Side-chain replacements in a minibinder against ribosomal protein uL24

The target was the bacterial large ribosomal subunit protein uL24: MKRLKIHKGDQVMVVSGKEAGKSGKVMRVEAAEGRVVVEHLNMLKKHTKPHPKKNPQGGVIEHEGPIDISNVMLMCPSCDHPTRVGYRFTEGGAKIRVCRRPGCGSDIDKA

The starting minibinder was: GFNLEAHISNYGYVPEKYRDRFVDGIAERIKESGEKEEALRRLKELAKDEEEQEFYRRLKERLQ

Predicted starting complex, target first:
């Protein structure tokens, strides 16, 4: 299982499709499928039966659906712009993500 | 408001291969909202540099 360039807690922007231009925080990563779930994006409707404790009246609820990782870009926490993810090694040998934007180059991960 | 500002400011960071799809997605939302004239007015005011003006022009083409 490879570590994906996008991690839980990252801010990302959608680059294609109906959600294009919207951004949000990654709630979880589905690494095997190459997909992410982003807070408040790709809202899907689910029709529910009435349930006495969880949803007494039933109806329609919304939840975040998965988005293919190829359709998102990381938002750099330092410059607040979408960026491609670069990498560098720390003095301790850890591989960390860096912003590849020419005017920024800040570390994304804390070593 | 801030959504349009974010879209135009981020366009220049979108790789060329996604730019058409990026604009298409935004155009579809504007068409569904029924507010294309207001969106175009605001984007015209917001567009400063060459890439932002390109975003405006491409979006206008799709909404006309």
């Amino acid at each position: 299982m490879k570590r994906l360039k996008i991690h839980k807690g990252d801010q990302v922007m959608v680059v294609s499709g109906k959600e294009a231009g919207k951004s949000g925080k990654v709630m979880r990563v589905e690494a095997a499928e190459g997909r992410v779930v982003v807070e408040h994006l790709n809202m899907l409707k689910k029709h529910t039966k009435p349930h006495p404790k969880k949803n007494p009246q039933g109806g329609v609820i919304e939840h975040e659906g998965p988005i293919d990782i190829s359709n998102v870009m990381l938002m750099c926490p330092s410059c607040d712009h979408p960026t491609r993810v670069g990498y560098r090694f720390t003095e301790g040998g850890a591989k960390i993500r860096v912003c590849r934007r020419p005017g920024c180059g800040s570390d994304i991960d804390k070593a | 408001g801030f959504n349009l500002e974010a879209h135009i400011s981020n366009y220049g960071y979108v790789p060329e291969k996604y730019r058409d799809r990026f604009v298409d997605g935004i155009a579809e939302r504007i068409k569904e909202s029924g507010e294309k004239e207001e969106a175009l007015r605001r984007l015209k005011e917001l567009a400063k540099d060459e890439e932002e003006q390109e975003f405006y022009r491409r979006l206008k083409e799709r909404l006309q």

All structures and binding outcomes here were computed, and none was measured.

The first trial combined N10F and F22A, and the predicted verdict was greatly reduced binding. In the starting design, Asn10 in the binder's first helix lay against the target's Met13 and Pro82, while Phe22 in the second helix covered the target's Met13, Val15, Ala20 and Gly21. The variant could not be placed reliably on the target. Alanine may have left that nonpolar patch bare, or phenylalanine may have crowded position 10. The starting sequence remained the best design so far.

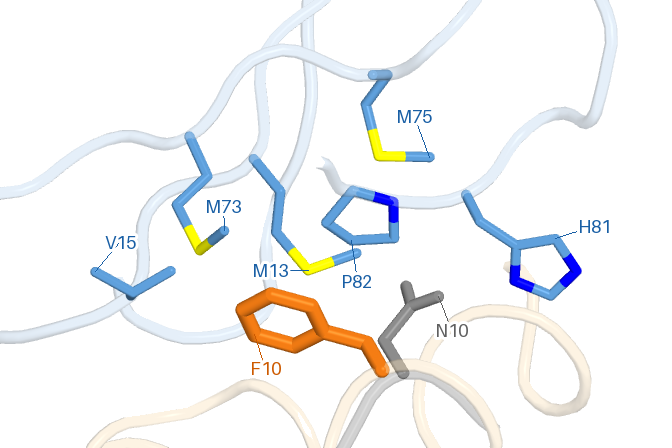
N10F near the target's Met13 and Pro82, with the old side chain gray, the new one orange and target residues blue. These views use one predicted model apiece and draw its polar contacts as dashes; the text counts only contacts that most of the models share.

With N10E and V14I, predicted affinity sank below that of the best design so far, and the binding arrangement was uncertain. The binder's loop residue Val14 had only grazed the target's Met13, so Asn10 was the more engaged of the two. A charged glutamate might be costly against methionine and proline, because they cannot replace the water it gives up. Neither replacement was kept.

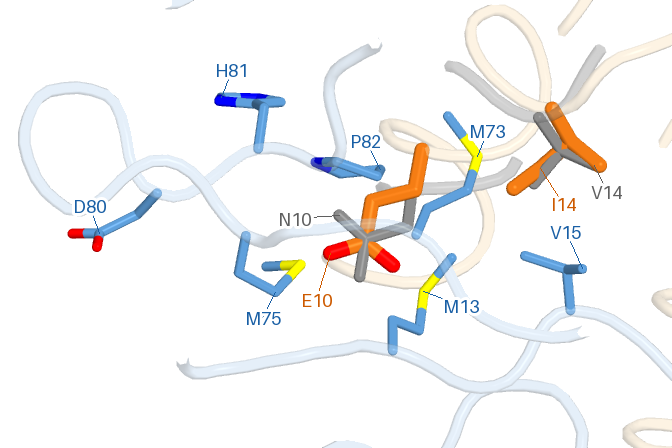
N10E and V14I with the target's Met13, Met73, Met75 and Pro82.

Against the target, F22M with R29S made for a much worse binder in the prediction, with no dependable placement. The binder's Arg29, in the second helix, had hydrogen-bonded to the backbone of the target's Lys18 and Ala20. Serine is probably too short to reach there, and flexible methionine lacks the flat face of Phe22. Either loss could have mattered, and both replacements were dropped.

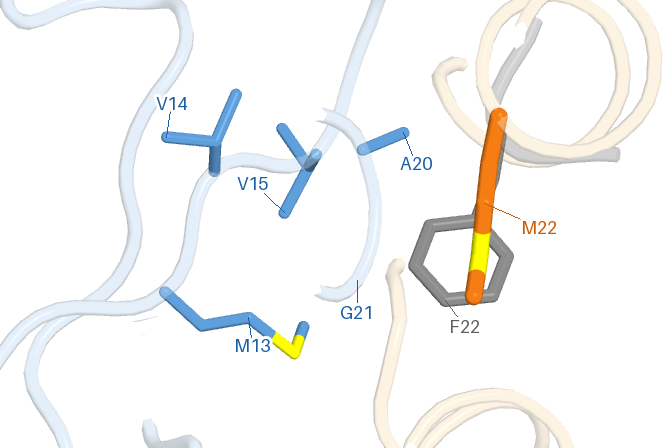
F22M with the target's Met13, Val15, Ala20 and Gly21.

The computed verdict on F22H with G25D was sharply reduced binding. The model settled on no clear complex. Histidine kept a ring at binder position 22, but a smaller, more polar one. The binder's Gly25, in the same helix, had brushed the target's Gly17, Lys18 and Ala20, and aspartate may not have fitted so near that loop. The pair was discarded.

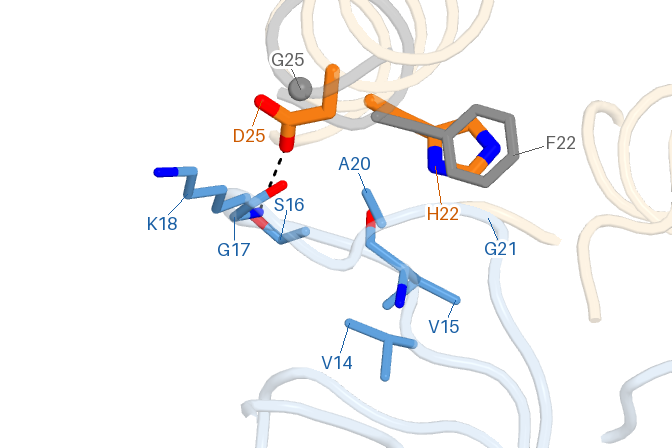
F22H and G25D with the target's Val15, Gly17, Lys18, Ala20 and Gly21.

The predicted affinity of the Y13I and R29A variant fell far below that of the best design so far. The binder's Tyr13, in the first helix, had rested on the target's His81, Pro82 and Arg101. Isoleucine offers that partly polar site no polar group, and alanine cannot make the hydrogen bonds of Arg29. Without a trustworthy complex these remained guesses, and the pair was set aside.

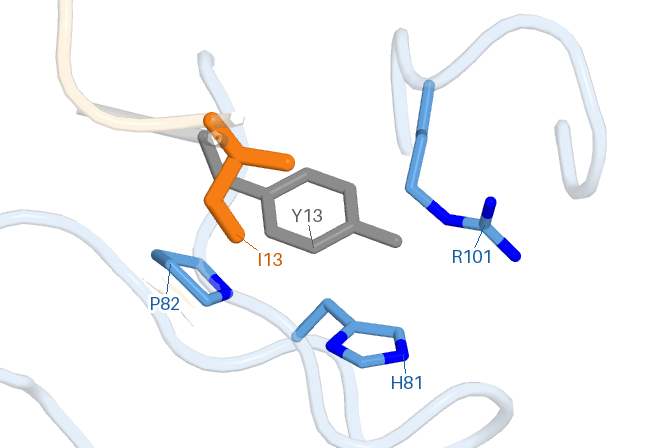
Y13I, overlaid on the earlier design's pose, with the target's His81, Pro82 and Arg101.

H7M with Y18D made for a far weaker predicted binder. In the binder, His7 of the first helix had lain on the target's Gly21, and Tyr18 of the second had touched the target's Val15 and hydrogen-bonded to the backbone of Ser70. Both rings were now gone, and the variant found no convincing position, so the loss could not be assigned to either. Neither replacement was retained.

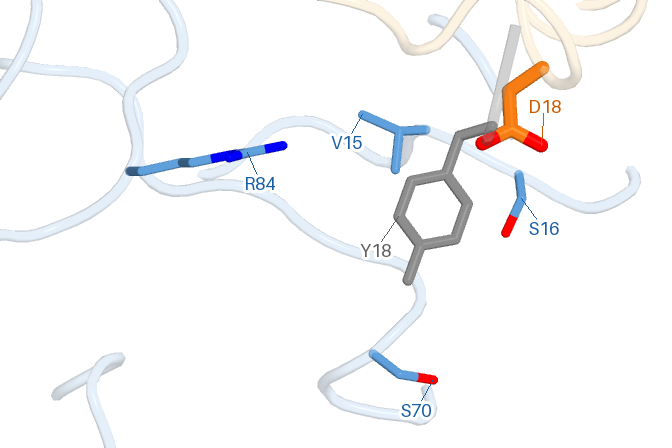
Y18D with the target's Val15, Ser16, Ser70 and Arg84.

For H7Q with G25D, the modelled verdict was much reduced binding, again without a reliable complex. A glycine such as the target's Gly21 leaves backbone exposed, which the ring of the binder's His7 may cover better than glutamine. Crowding by the binder's Asp25 was equally plausible. The starting sequence was still the best design so far.

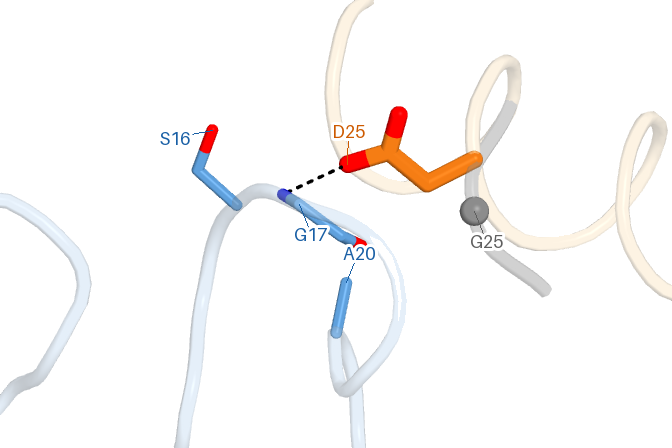
G25D with the target's Ser16, Gly17 and Ala20.

With A6R and R21H, predicted affinity rose far above that of the best design so far. The binder's Ala6, in the first helix, had made no lasting contact, whereas Arg6 formed a salt bridge with the target's Asp80. In the second helix, His21 lay against the target's Ser16 just as Arg21 had. The new charge pair was the likeliest explanation, although removing an arginine near a lysine-rich target could also have helped. Both replacements were carried forward.

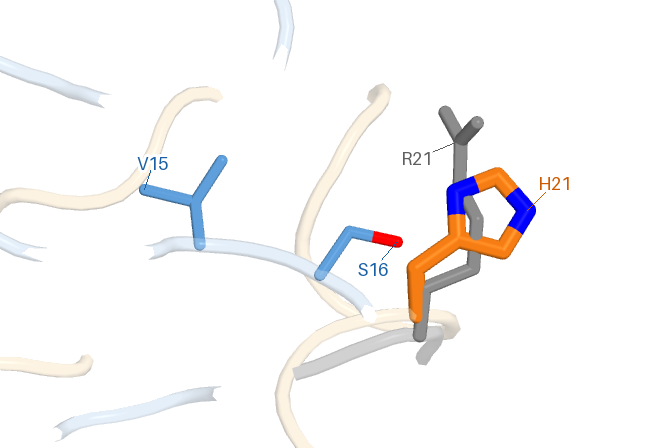
R21H with the target's Val15 and Ser16.

Against the target, Y18D with F22Y made for a better binder in the prediction. The binder's Asp18 still touched the target's Val15 but lost the hydrogen bond to Ser70. The binder's Tyr22, like phenylalanine, covered the target's Met13, Val15, Ala20 and Gly21, with a backbone-to-backbone hydrogen bond to Val15. These contacts did not explain the gain. They did show that Y18D, earlier part of a losing pair, was acceptable in this setting. The variant became the best design so far.

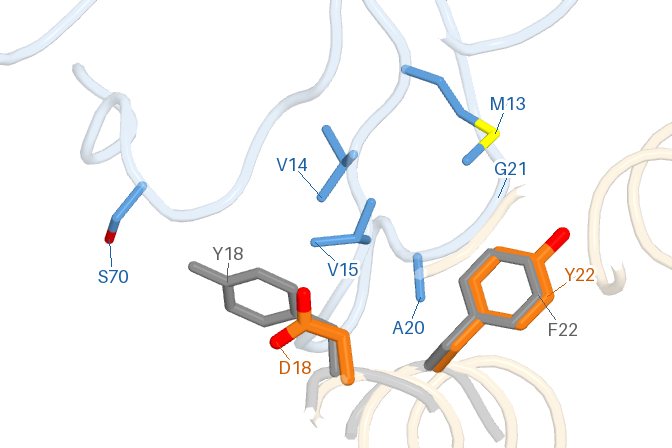
F22Y and Y18D with the target's Met13, Val15, Ala20, Gly21 and Ser70.

The predicted verdict on Y13H with R29Q was reduced binding. The binder's His13 stayed against the target's His81, Pro82 and Arg101, but lacked the hydrogen bond that Tyr13 made to Arg101 in the best design so far. The binder's Gln29 kept the bonds to the backbone of the target's Lys18 and Ala20. It escaped arginine's like-charge approach to the target's Lys22, but also stopped touching that residue. The lost contacts may have outweighed the relief, and the pair was not kept.

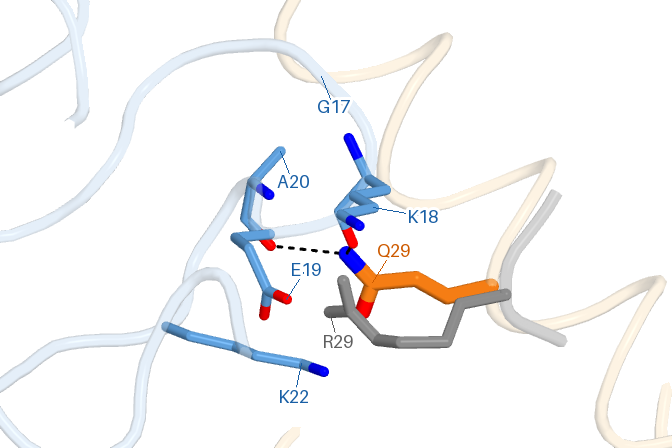
R29Q with the target's Lys18, Ala20 and Lys22.

The R6A and Y13N variant's computed affinity dropped far below that of the best design so far, and its placement was unclear. Alanine at binder position 6 gave up the salt bridge to the target's Asp80, while asparagine removed the ring from beside the target's Pro82 and Arg101. The result was consistent with an important Arg6 but did not isolate it. Both replacements were rejected.

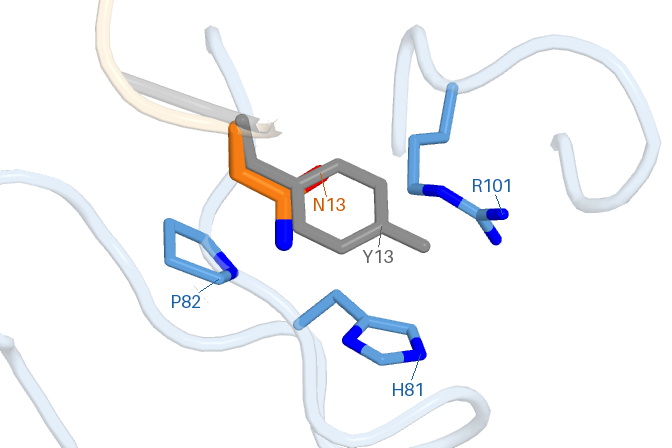
Y13N, overlaid on the earlier design's pose, with the target's His81, Pro82 and Arg101.

Y13Q with G25A made for a much poorer predicted binder, with no credible complex. Glutamine at binder position 13 may have met the target's Arg101 less well than tyrosine did. Alanine usually stabilizes a helix relative to glycine, but at binder position 25 even a methyl group might have pressed into the target's loop. The best design so far was unchanged.

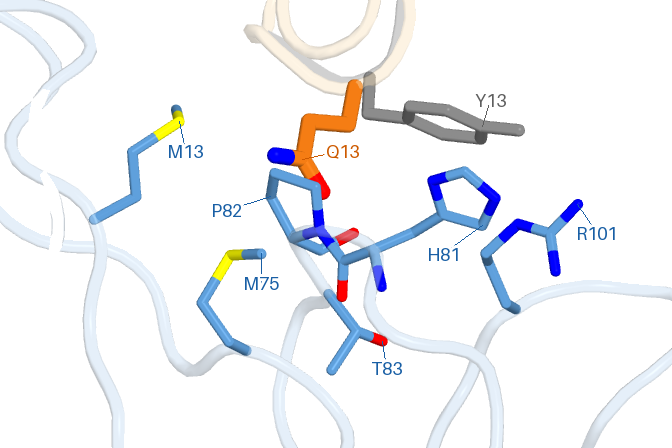
Y13Q, overlaid on the earlier design's pose, with the target's His81, Pro82 and Arg101.

The modelled verdict on Y13V with Y22L was greatly reduced binding, and the variant could not be positioned with confidence. In the binder, Val13 had no side-chain group to hydrogen-bond with the target's Arg101. Leu22 was nonpolar, but its branched shape may have covered the target's Met13 and Val15 less well than a ring. Neither was carried forward.

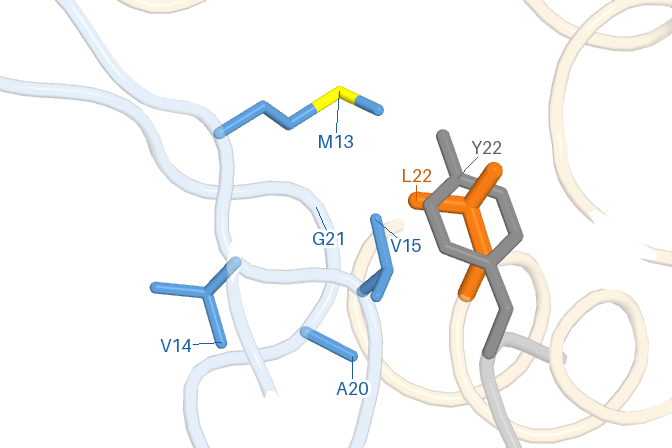
Y22L with the target's Met13, Val15, Ala20 and Gly21.

With F2E and Y13D, predicted affinity climbed far above that of the best design so far. Binder position 2, in a loop, made no steady contact before or after. The binder's Asp13 still lay against the target's Pro82 and Arg101, and now hydrogen-bonded to His81 and formed a salt bridge with Arg101. A carboxylate suits those neighbours, so the site evidently did not require a ring. Glu2 may also have contributed, by replacing a greasy side chain or adding negative charge near a basic target. Both replacements were kept.

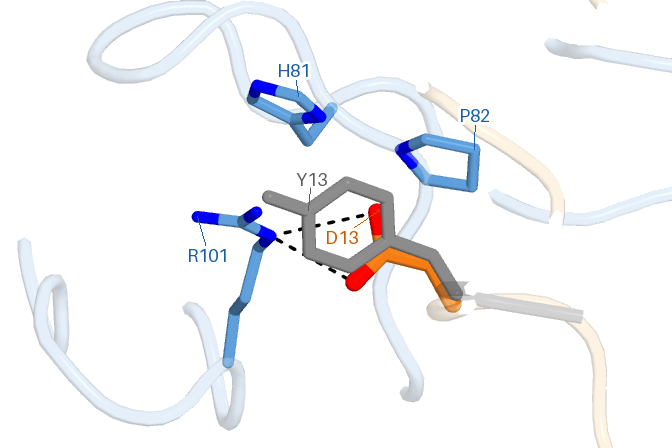
Y13D with the target's His81, Pro82 and Arg101.

Against the target, D13S with D18S made for an essentially unchanged binder in the prediction. The binder's Ser13 touched only the target's Pro82, losing the bonds to His81 and Arg101, and its Ser18 only grazed the target's Val15. The contacts did not explain why so little changed. The salt bridge to Arg101 was apparently dispensable here, which cautions against crediting it with the whole preceding gain. The aspartates stayed.

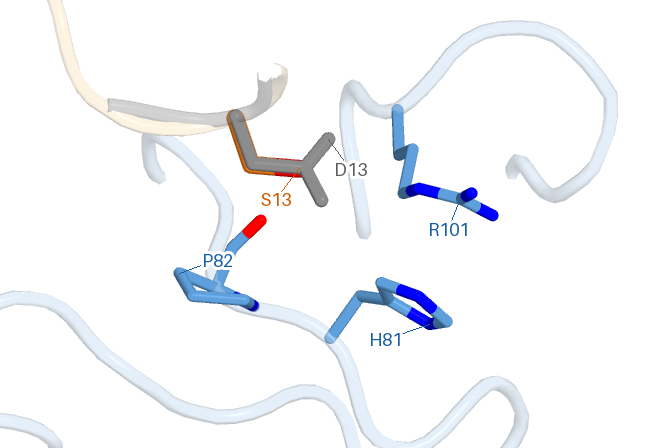
D13S with the target's His81, Pro82 and Arg101.

The computed verdict on V14I with Y22F was roughly unchanged binding. The binder's Ile14 rested on the target's Met13, which valine had only skimmed. The binder's Phe22 kept tyrosine's contacts, including the backbone bond to the target's Val15, and also reached Ala20. This suggested that the ring mattered more than its hydroxyl. Neither replacement was adopted.

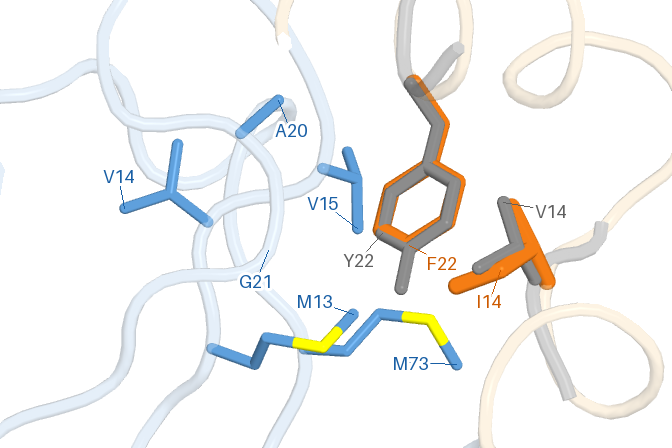
Y22F and V14I with the target's Met13, Val15, Ala20 and Gly21.

The R6Y and R29M variant's predicted affinity sank far below that of the best design so far, with no reliable complex. Tyrosine at binder position 6 could not form a salt bridge with the target's Asp80. Methionine at position 29 had length, but no side-chain donor for the backbone of the target's Lys18 and Ala20. Either loss might have sufficed, and both arginines stayed.

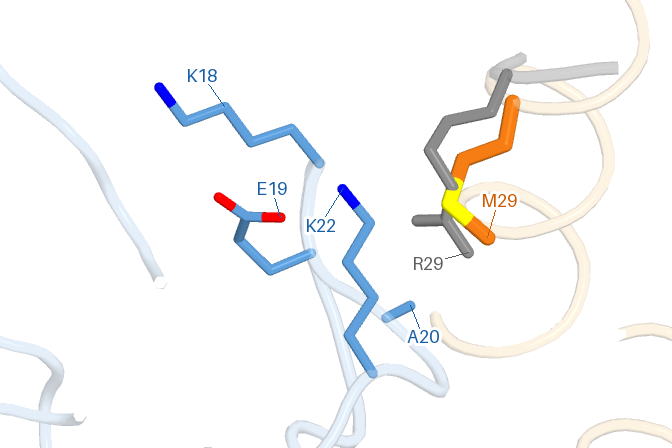
R29M, overlaid on the earlier design's pose, with the target's Lys18, Ala20 and Lys22.

The best design overall carried F2E, A6R, Y13D, Y18D, R21H and F22Y. It was predicted, with a confident interface, to bind far better than the start: GENLERHISNYGDVPEKDRDHYVDGIAERIKESGEKEEALRRLKELAKDEEEQEFYRRLKERLQ

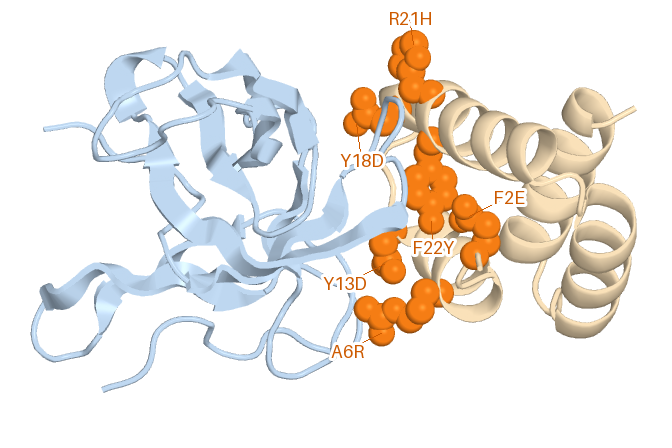
The whole final complex, with the target pale blue, the binder pale orange and side chains that differ from the start as orange spheres.

The predictions favor a binder with phenylalanine or tyrosine at position 22, over the target's Met13, Val15 and Gly21, flanked by polar contacts. They favor arginine at position 6 to pair with the target's Asp80, and arginine at 29 to hydrogen-bond with the backbone of the target's Lys18 and Ala20. At binder position 13, facing the target's His81, Pro82 and Arg101, they favor aspartate, although serine was tolerated. Binder positions 14 and 18 looked more forgiving. The binder's His21 against the target's Ser16 and Pro15 against the target's Met73 and Arg84 completed the interface, with their separate contributions untested.

The predictions also favor leaving the binder's His7, Asn10 and Gly25 alone. They argue against smaller or nonaromatic side chains at 22, branched nonpolar ones at 13, and short or nonpolar ones at 29. Because every trial changed two residues, each of these preferences remains an inference from paired replacements.